# Designing an antibody Fv against baculoviral IAP repeat containing 5

Our target is baculoviral IAP repeat containing 5, from Archosauria.

Target sequence: MLLKELGSASKLLSDFKDMYEYENRLKTFTNWPFRENCKCTPENMAKAGFVHCPDENEPDVVKCFFCLIELEGWEPNDDPWNEHIKRYNCGFLALTKPFDDLTMEEYYMLEMTRLRTFLVSVNQIILI

Starting design: VH: QITLKESGPTLVKPTQTLTLTCTFSGFSLSSGGARTSWIRQPPGKALEWLASIPYEDVKLYNPSLKSRLTVTKDTSKNQVVLTMTNMDPVDTATYYCARLILINLGYWGQGTLVTVSS VL: DIQMTQSPSSLSTSVGDRVTITCRASQDIKFHVAWYQQKPGKAPKLLIYDAAILQSGVASRFSGSGSGTDFTFTISSLQPEDVATYFCQQNFKIEATFGQGTKLEIK

Folding the sequences together gives this model.
């Protein structure tokens, strides 16, 4: 049902709004497999905009809350920031200040871009 | 009103180092962050991105020019500075500084033409 | 390196006409295209970002569309003050690249 899929997607968009906060992203990495002697620590993953999205067969799947890029197959020496930005010029990574320090212009552009990312994703379902 | 202005030499000899300064008015770099890109445009040609300093210690460079470029910030003077070493006549261009709104080049200076010739 | 190929390279048309300029990326860049207007001797002005979003203060006759590799910039009714060079820019990757431009003139 298209309405069911739109409802689920709308909930995801709303839930990911809370992920602007570093602490909320960090909390998702409770069961993250890399903690010591590595660059891809929970702290560095969260700094790079990622949330942990594990499944049964892939314990290291992450997704950026803002641009929705999904990465897996992490190795200890992978730097989360570098792996993210080299693949995609993510608007969230352009921010090196806390979310609370955003101007209204910056906030508006971030949310417009996040909404458009969501709408492009939904368009694959609706319009083929 | 936010404005940017490029300043520096208009004539440079081959092999010399170019230093360009972007001066901001209408806000403070210490509170609003640098969020600056440098872009050049050779006469009659496409724009070329050179470097960005989007915030404090983050510095990004065009890979083909990286060894020649340095961008720095001086918050006390409200300025961002571009240095480009080993200038060549092919580097003749109008040089712009622009302020980023996230990843978009939202505000531009008027540009300064730099000619590199013997 | 992502190449942005614009067409046409120049265009001459009449006041009131609809203008269409296209830009093709050498790879999928999702919606990460910006469109700029540059008048002779002036700095570029951002018109459109994220392929279709109008920058604040830009006239509503300007619009953009597209995703993936093919992007379109449209002026719905050409005005005399719209004489300029227009170009696209990808910012999908950190290494921003620009189209070569389309010079727009009025007959």
């Amino acid at each position: 049902m298209l309405l069911k899929e739109l409802g689920s997607a709308s909930k995801l968009l709303s839930d990911f709004k809370d992920m602007y906060e570093y602490e909320n992203r960090l909390k998702t990495f409770t069961n993250w497999p890399f903690r010591e002697n590595c660059k891809c620590t929970p702290e560095n993953m969260a700094k790079a905009g990622f949330v942990h999205c594990p499944d049964e067969n892939e314990p290291d799947v992450v997704k950026c809350f803002f641009c929705l890029i999904e990465l897996e197959g992490w190795e200890p020496n992978d730097d989360p920031w570098n792996e993210h930005i080299k693949r995609y010029n993510c608007g969230f990574l352009a921010l090196t200040k806390p979310f609370d320090d955003l101007t209204m212009e910056e906030y508006y552009m971030l949310e417009m871009t996040r909404l458009r990312t969501f709408l492009v994703s939904v368009n694959q379902i609706i319009l083929i | 009103q936010i404005t940017l202005k490029e300043s520096g030499p208009t004539l440079v000899k081959p092999t010399q180092t170019l230093t360009l300064t972007c001066t901001f008015s209408g806000f403070s770099l210490s509170s609003g962050g640098a969020r600056t890109s440098w872009i050049r445009q050779p006469p009659g040609k496409a724009l070329e991105w050179l470097a960005s300093i989007p915030y404090e210690d983050v510095k990004l460079y065009n890979p083909s020019l990286k060894s020649r470029l340095t961008v720095t910030k001086d918050t006390s003077k409200n300025q961002v500075v571009l240095t480009m070493t080993n200038m060549d006549p092919v580097d003749t261009a109008t040089y712009y500084c622009a302020r980023l709104i996230l990843i978009n080049l939202g505000y531009w200076g008027q540009g300064t033409l730099v000619t590199v010739s013997s | 390196d992502i190449q942005m190929t614009q067409s046409p390279s120049s265009l001459s048309t009449s006041v009131g006409d609809r203008v269409t300029i296209t830009c093709r990326a050498s790879q999928d860049i999702k919606f990460h295209v910006a469109w700029y207007q540059q008048k002779p001797g002036k700095a570029p002005k951002l018109l459109i970002y994220d392929a279709a979003i109008l920058q604040s203060g830009v006239a509503s006759r300007f619009s953009g569309s597209g995703s993936g590799t093919d992007f379109t910039f449209t002026i719905s009714s050409l005005q005399p003050e719209d004489v300029a060079t227009y170009f696209c820019q990808q910012n999908f990757k950190i290494e921003a690249t620009f189209g070569q431009g389309t010079k727009l003139e009025i007959k």

Every structure and change in binding here is a computational prediction, not an experimental observation.

## The CDR3 loops and their neighbors

We begin with light lysine 93 to arginine, numbering sequentially along each chain. The lysine, in CDR-L3, rests against target Arg87. Predicted affinity is about the same, so the starting design remains the current lead. Arginine hydrogen-bonds to the Arg87 backbone, apparently an even trade.

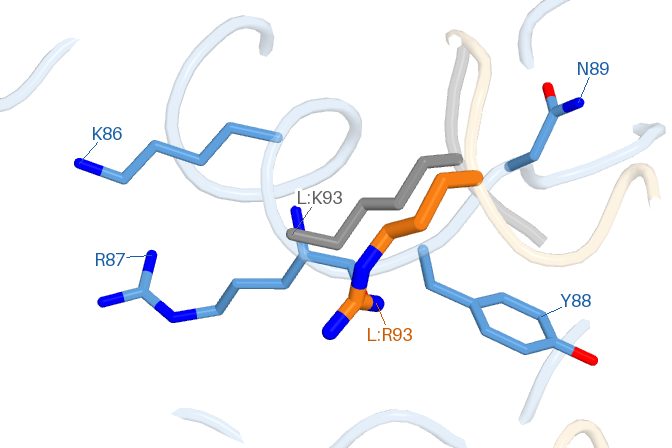
Light lysine 93 to arginine beside target Lys86 through Asn89, with the old side chain gray, the new one orange and target residues blue. Each close-up shows one of several predicted models, with close polar atoms joined by dashes; the text follows the consensus of the predictions, so the two can differ.

Now take heavy proline 54 to phenylalanine, at a CDR-H2 position with no stable target contact. This variant is predicted to bind worse. The phenylalanine cannot be placed reliably, so contacts offer no explanation.

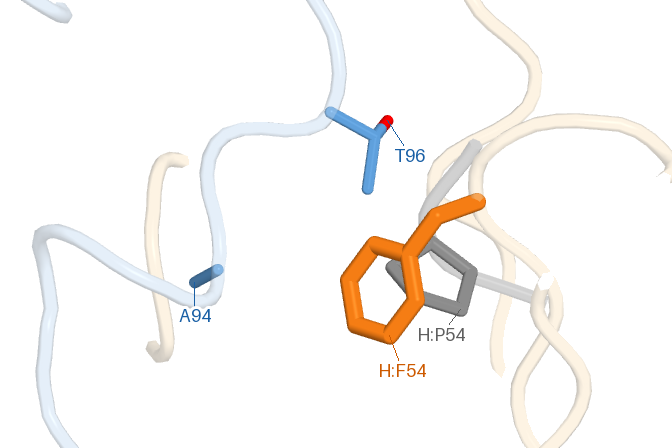
Heavy proline 54 to phenylalanine, with target Ala94 and Thr96.

In CDR-H3 we have heavy leucine 102 to tryptophan. The leucine lies against target Met109 and Leu110. Predicted affinity increases greatly, and this becomes the current lead. Tryptophan spans target Gly91, Ala94, Leu110 and Thr113 and hydrogen-bonds to the Gly91 backbone, while heavy Ile103 gains a backbone hydrogen bond to target Asn89. The large ring probably fills space between loop and helix that leucine leaves open.

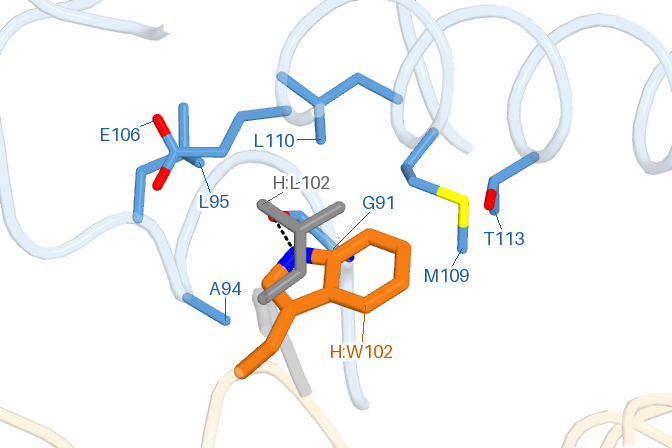
Heavy leucine 102 to tryptophan among target Gly91, Ala94, Met109, Leu110 and Thr113.

Next door is heavy isoleucine 103 to serine. Besides its backbone bond, isoleucine presses against target Asn89. The variant comes out far behind in the prediction. Serine keeps that bond and adds another to the Asn89 backbone, but the packing disappears, and heavy Trp102 loses target Gly91. An extra hydrogen bond seems a poor substitute for isoleucine's shape.

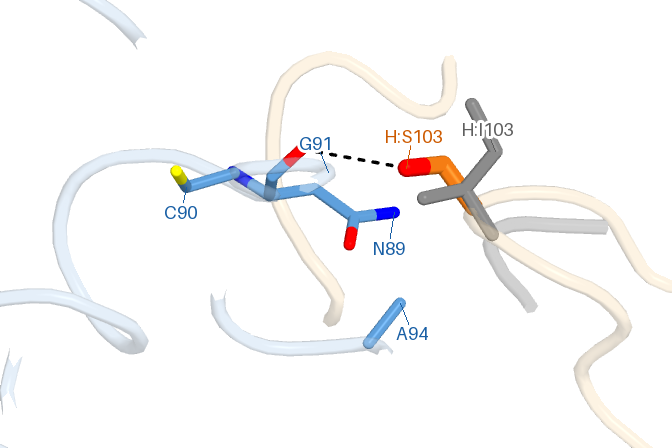
Heavy isoleucine 103 to serine, with target Asn89, Cys90 and Gly91.

Over in CDR-L1, consider light histidine 32 to asparagine. Histidine both packs against and hydrogen-bonds to target Tyr88. The variant is predicted to bind better, and we carry it forward. Asparagine keeps both interactions, but the pose shifts: heavy Ile101 meets target Met109, and heavy Trp102 reaches target Leu95 and Leu102 while losing its Gly91 bond. The smaller residue may let the whole Fv settle more favorably.

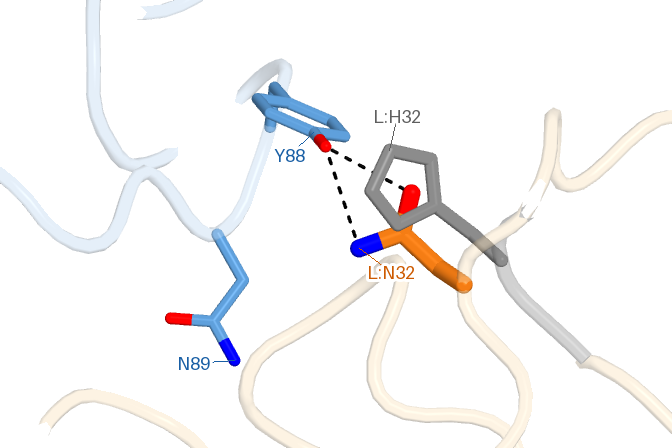
Light histidine 32 to asparagine beside target Tyr88 and Asn89.

Here two mutations arrive together: heavy proline 54 to phenylalanine and heavy isoleucine 103 to leucine. Proline grazes target Ala94, and isoleucine sits against target Asn89. Predicted affinity decreases sharply. Phenylalanine only brushes target Trp81, leucine contacts target Asn89 and Gly91, and the pose moves, separating heavy Ile101 from target Met109. Altered loop shape may be responsible, but we cannot assign the loss to either mutation.

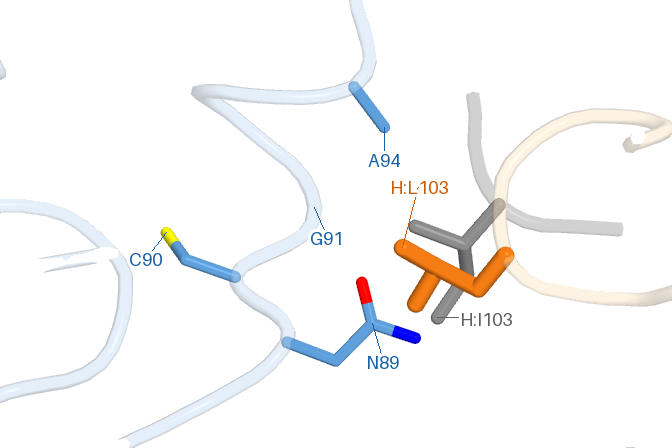
Heavy isoleucine 103 to leucine, with target Asn89, Cys90 and Gly91.

## The light chain along the target helix

What about light alanine 52 to lysine? This CDR-L2 alanine scarcely reaches target Arg116. The variant comes out behind in the prediction. Lysine lies against Arg116, bringing two positive charges together, and their repulsion probably outweighs the added contact.

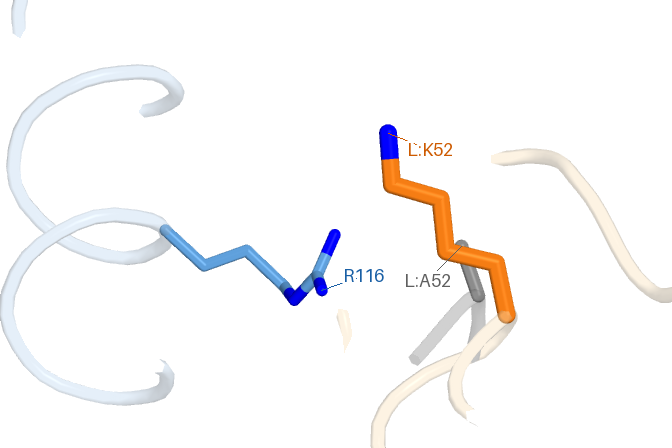
Light alanine 52 to lysine beside target Arg116.

The next variant pairs heavy valine 58 to leucine with light aspartate 50 to glutamine. Valine, in CDR-H2, has no consistent contact. Aspartate, in CDR-L2, packs against and hydrogen-bonds to target Thr113, and its backbone bonds to target Arg116. Predicted affinity increases, so both mutations join the current lead.

Glutamine keeps both hydrogen bonds, while leucine merely skims target Asn82 and Ile85. The pose shifts, and heavy Trp102 recovers its hold on target Gly91. That repositioning may explain the gain, though the credit belongs to the pair.

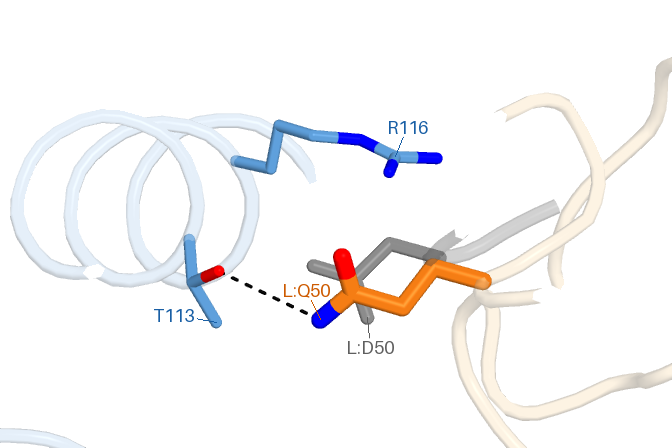
Light aspartate 50 to glutamine, with target Thr113 and Arg116.

Now combine heavy proline 54 to phenylalanine with light glutamine 50 to aspartate. Proline has no lasting contact, and glutamine makes the bonds just described. This variant is predicted to bind far worse. Phenylalanine finds no partner, aspartate hardly reaches target Thr113 and Arg116, and heavy Ile103 loses its backbone bond to target Asn89. The missing bonds plausibly matter, but remember that phenylalanine alone was unfavorable earlier, so this is no clean test of glutamine.

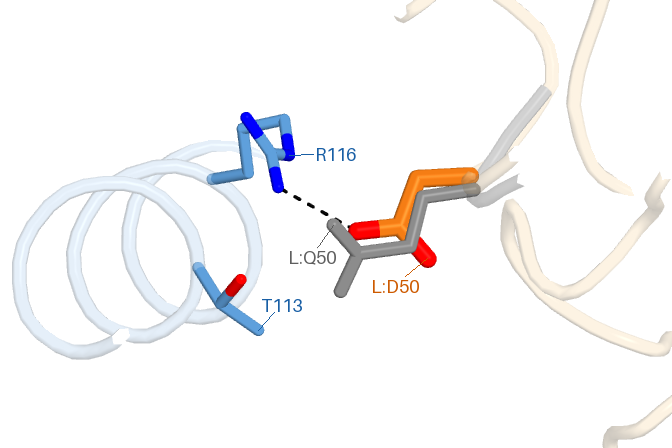
Light glutamine 50 to aspartate, with target Thr113 and Arg116.

Back in CDR-L1, we have light phenylalanine 31 to glutamine. The ring lies across target Thr113, Arg116, Thr117 and Val120. We get a large decrease in predicted affinity. Glutamine hydrogen-bonds to Thr117 but gives up the packing, and light Gln50 loses its bond to Thr113. This helix face appears to need a broad nonpolar partner.

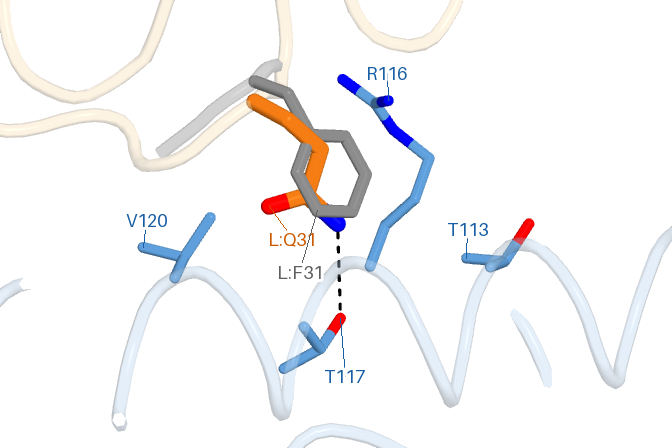
Light phenylalanine 31 to glutamine, with target Thr113, Arg116, Thr117 and Val120.

Suppose instead we take light phenylalanine 31 to tyrosine, together with light isoleucine 94 to valine. Phenylalanine covers that same helix face, and isoleucine, in CDR-L3, touches target Ile85 and Asn89. The pair is predicted to bind worse. Valine keeps both partners. Tyrosine retains target Arg116 and Val120 and hydrogen-bonds to Thr117, but no longer packs against either threonine. Its hydroxyl may disturb the ring's fit, although the smaller valine could also contribute.

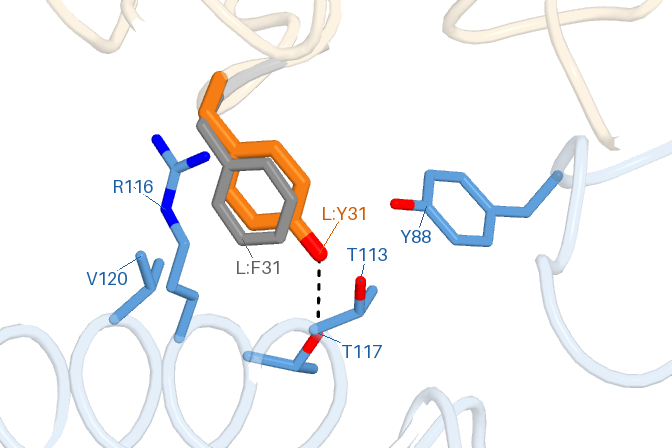
Light phenylalanine 31 to tyrosine, with target Thr113, Arg116, Thr117 and Val120.

## Around target Trp81, Lys86 and Val120

In CDR-H2, heavy proline 54 to phenylalanine comes with heavy leucine 60 to phenylalanine. Proline has no regular partner, and leucine just brushes target Lys86. The prediction is roughly level, and neither mutation is kept. The new rings meet target Trp81 and Ile85, respectively, but heavy Tyr55 loses Trp81 and heavy Ile103 loses its bond to target Asn89. Gains and losses seem to cancel.

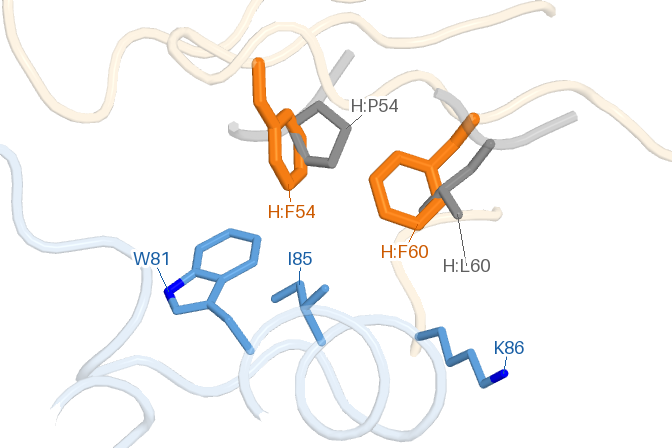
Heavy proline 54 to phenylalanine and leucine 60 to phenylalanine, with target Trp81, Ile85 and Lys86.

Across the interface is light lysine 30 to isoleucine, where the CDR-L1 lysine leans on target Val120. Predicted affinity hardly moves, and lysine stays. Isoleucine makes the same contact, suggesting that either side chain's carbon atoms will serve.

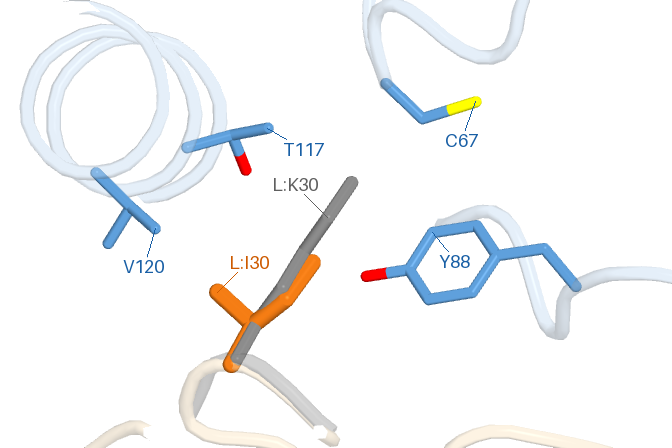
Light lysine 30 to isoleucine near target Thr117 and Val120.

Then comes heavy glutamate 56 to asparagine, at a CDR-H2 position without a persistent contact. The variant is predicted to bind about as well, leaving the current lead in place. Asparagine only grazes target Trp81 and Asn82, probably too lightly to matter.

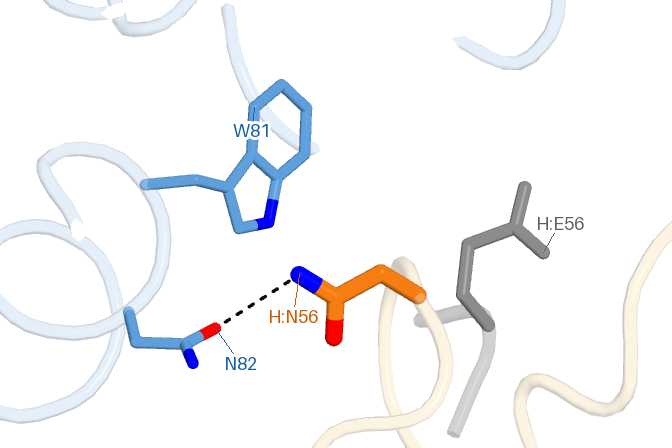
Heavy glutamate 56 to asparagine near target Trp81 and Asn82.

We revisit light lysine 93 to arginine, with the lysine now skimming target Lys86, Arg87 and Asn89. Predicted affinity is again essentially unchanged, and lysine remains. Arginine touches the same residues just as faintly, so this side chain likely contributes little.

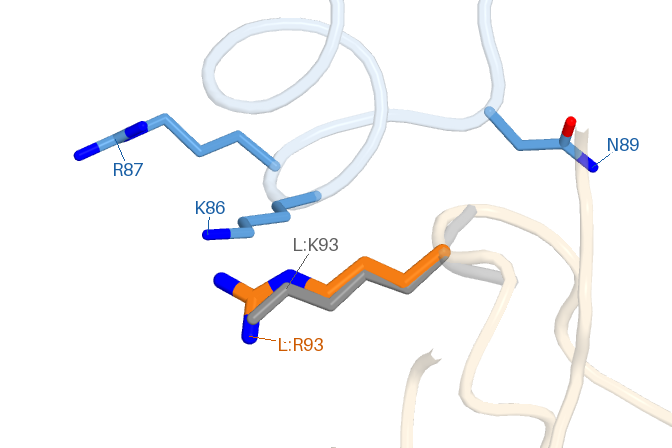
Light lysine 93 to arginine, with target Lys86, Arg87 and Asn89.

## The heavy chain near target Gly91 and Thr96

Consider heavy tryptophan 102 to tyrosine. Tryptophan contacts target Gly91, Ala94, Met109, Leu110 and Thr113 and bonds to the Gly91 backbone. In the prediction, this variant falls far behind. Tyrosine still touches Gly91, Ala94 and Leu110, but loses the others and the hydrogen bond. Like leucine, it seems too small to span the site fully.

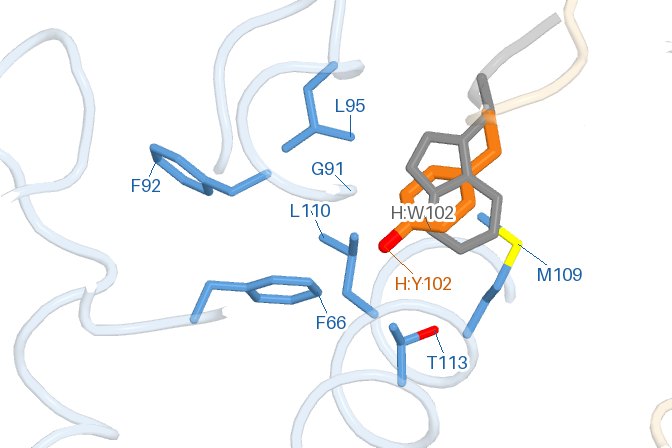
Heavy tryptophan 102 to tyrosine among target Gly91, Met109, Leu110 and Thr113.

In CDR-H1, we have heavy arginine 35 to methionine. Arginine rests against target Thr96. Predicted affinity decreases. Methionine holds no stable target contact, perhaps because it lacks arginine's reach and polar tip.

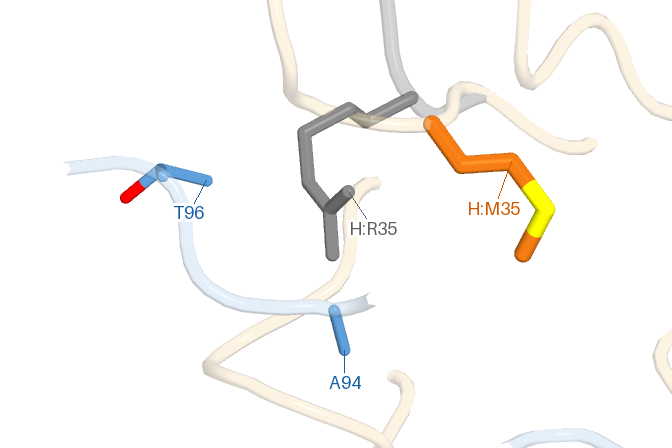
Heavy arginine 35 to methionine, with target Ala94 and Thr96.

## The interface as a whole

The best design carries heavy valine 58 to leucine, heavy leucine 102 to tryptophan, light histidine 32 to asparagine and light aspartate 50 to glutamine. It is predicted to bind far better than the start, with a confidently modelled interface.

Final design: VH: QITLKESGPTLVKPTQTLTLTCTFSGFSLSSGGARTSWIRQPPGKALEWLASIPYEDLKLYNPSLKSRLTVTKDTSKNQVVLTMTNMDPVDTATYYCARLIWINLGYWGQGTLVTVSS VL: DIQMTQSPSSLSTSVGDRVTITCRASQDIKFNVAWYQQKPGKAPKLLIYQAAILQSGVASRFSGSGSGTDFTFTISSLQPEDVATYFCQQNFKIEATFGQGTKLEIK

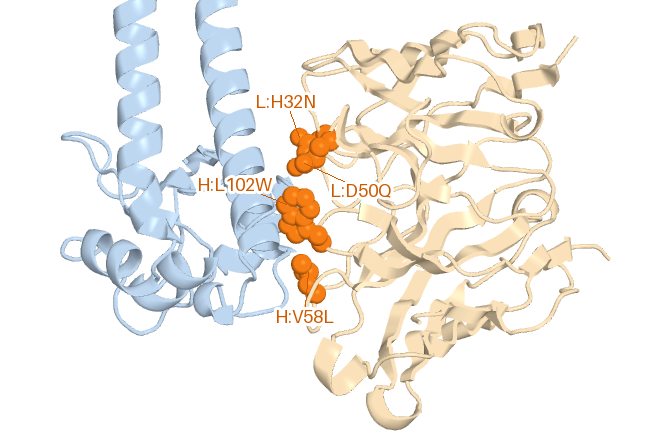
The final complex, with the target pale blue, the binder pale orange and side chains that differ from the start as orange spheres.

So what does this target want? The predictions favor two aromatic anchors: tryptophan at heavy 102, bridging the target's Gly91 loop and neighboring helix, and phenylalanine at light 31, covering that helix from Thr113 to Val120. Around them, they favor isoleucine at heavy 103 against target Asn89, arginine at heavy 35 reaching target Thr96, and a small amide at light 32 beside target Tyr88. Glutamine at light 50 is favored together with leucine at heavy 58.

Light 30, light 93 and heavy 56 tolerate the mutations tried. The predictions argue against positive charge at light 52, next to target Arg116, and no variant with phenylalanine at heavy 54 comes out ahead. They also warn against giving up close nonpolar packing, at light 31 or heavy 103, for a new hydrogen bond.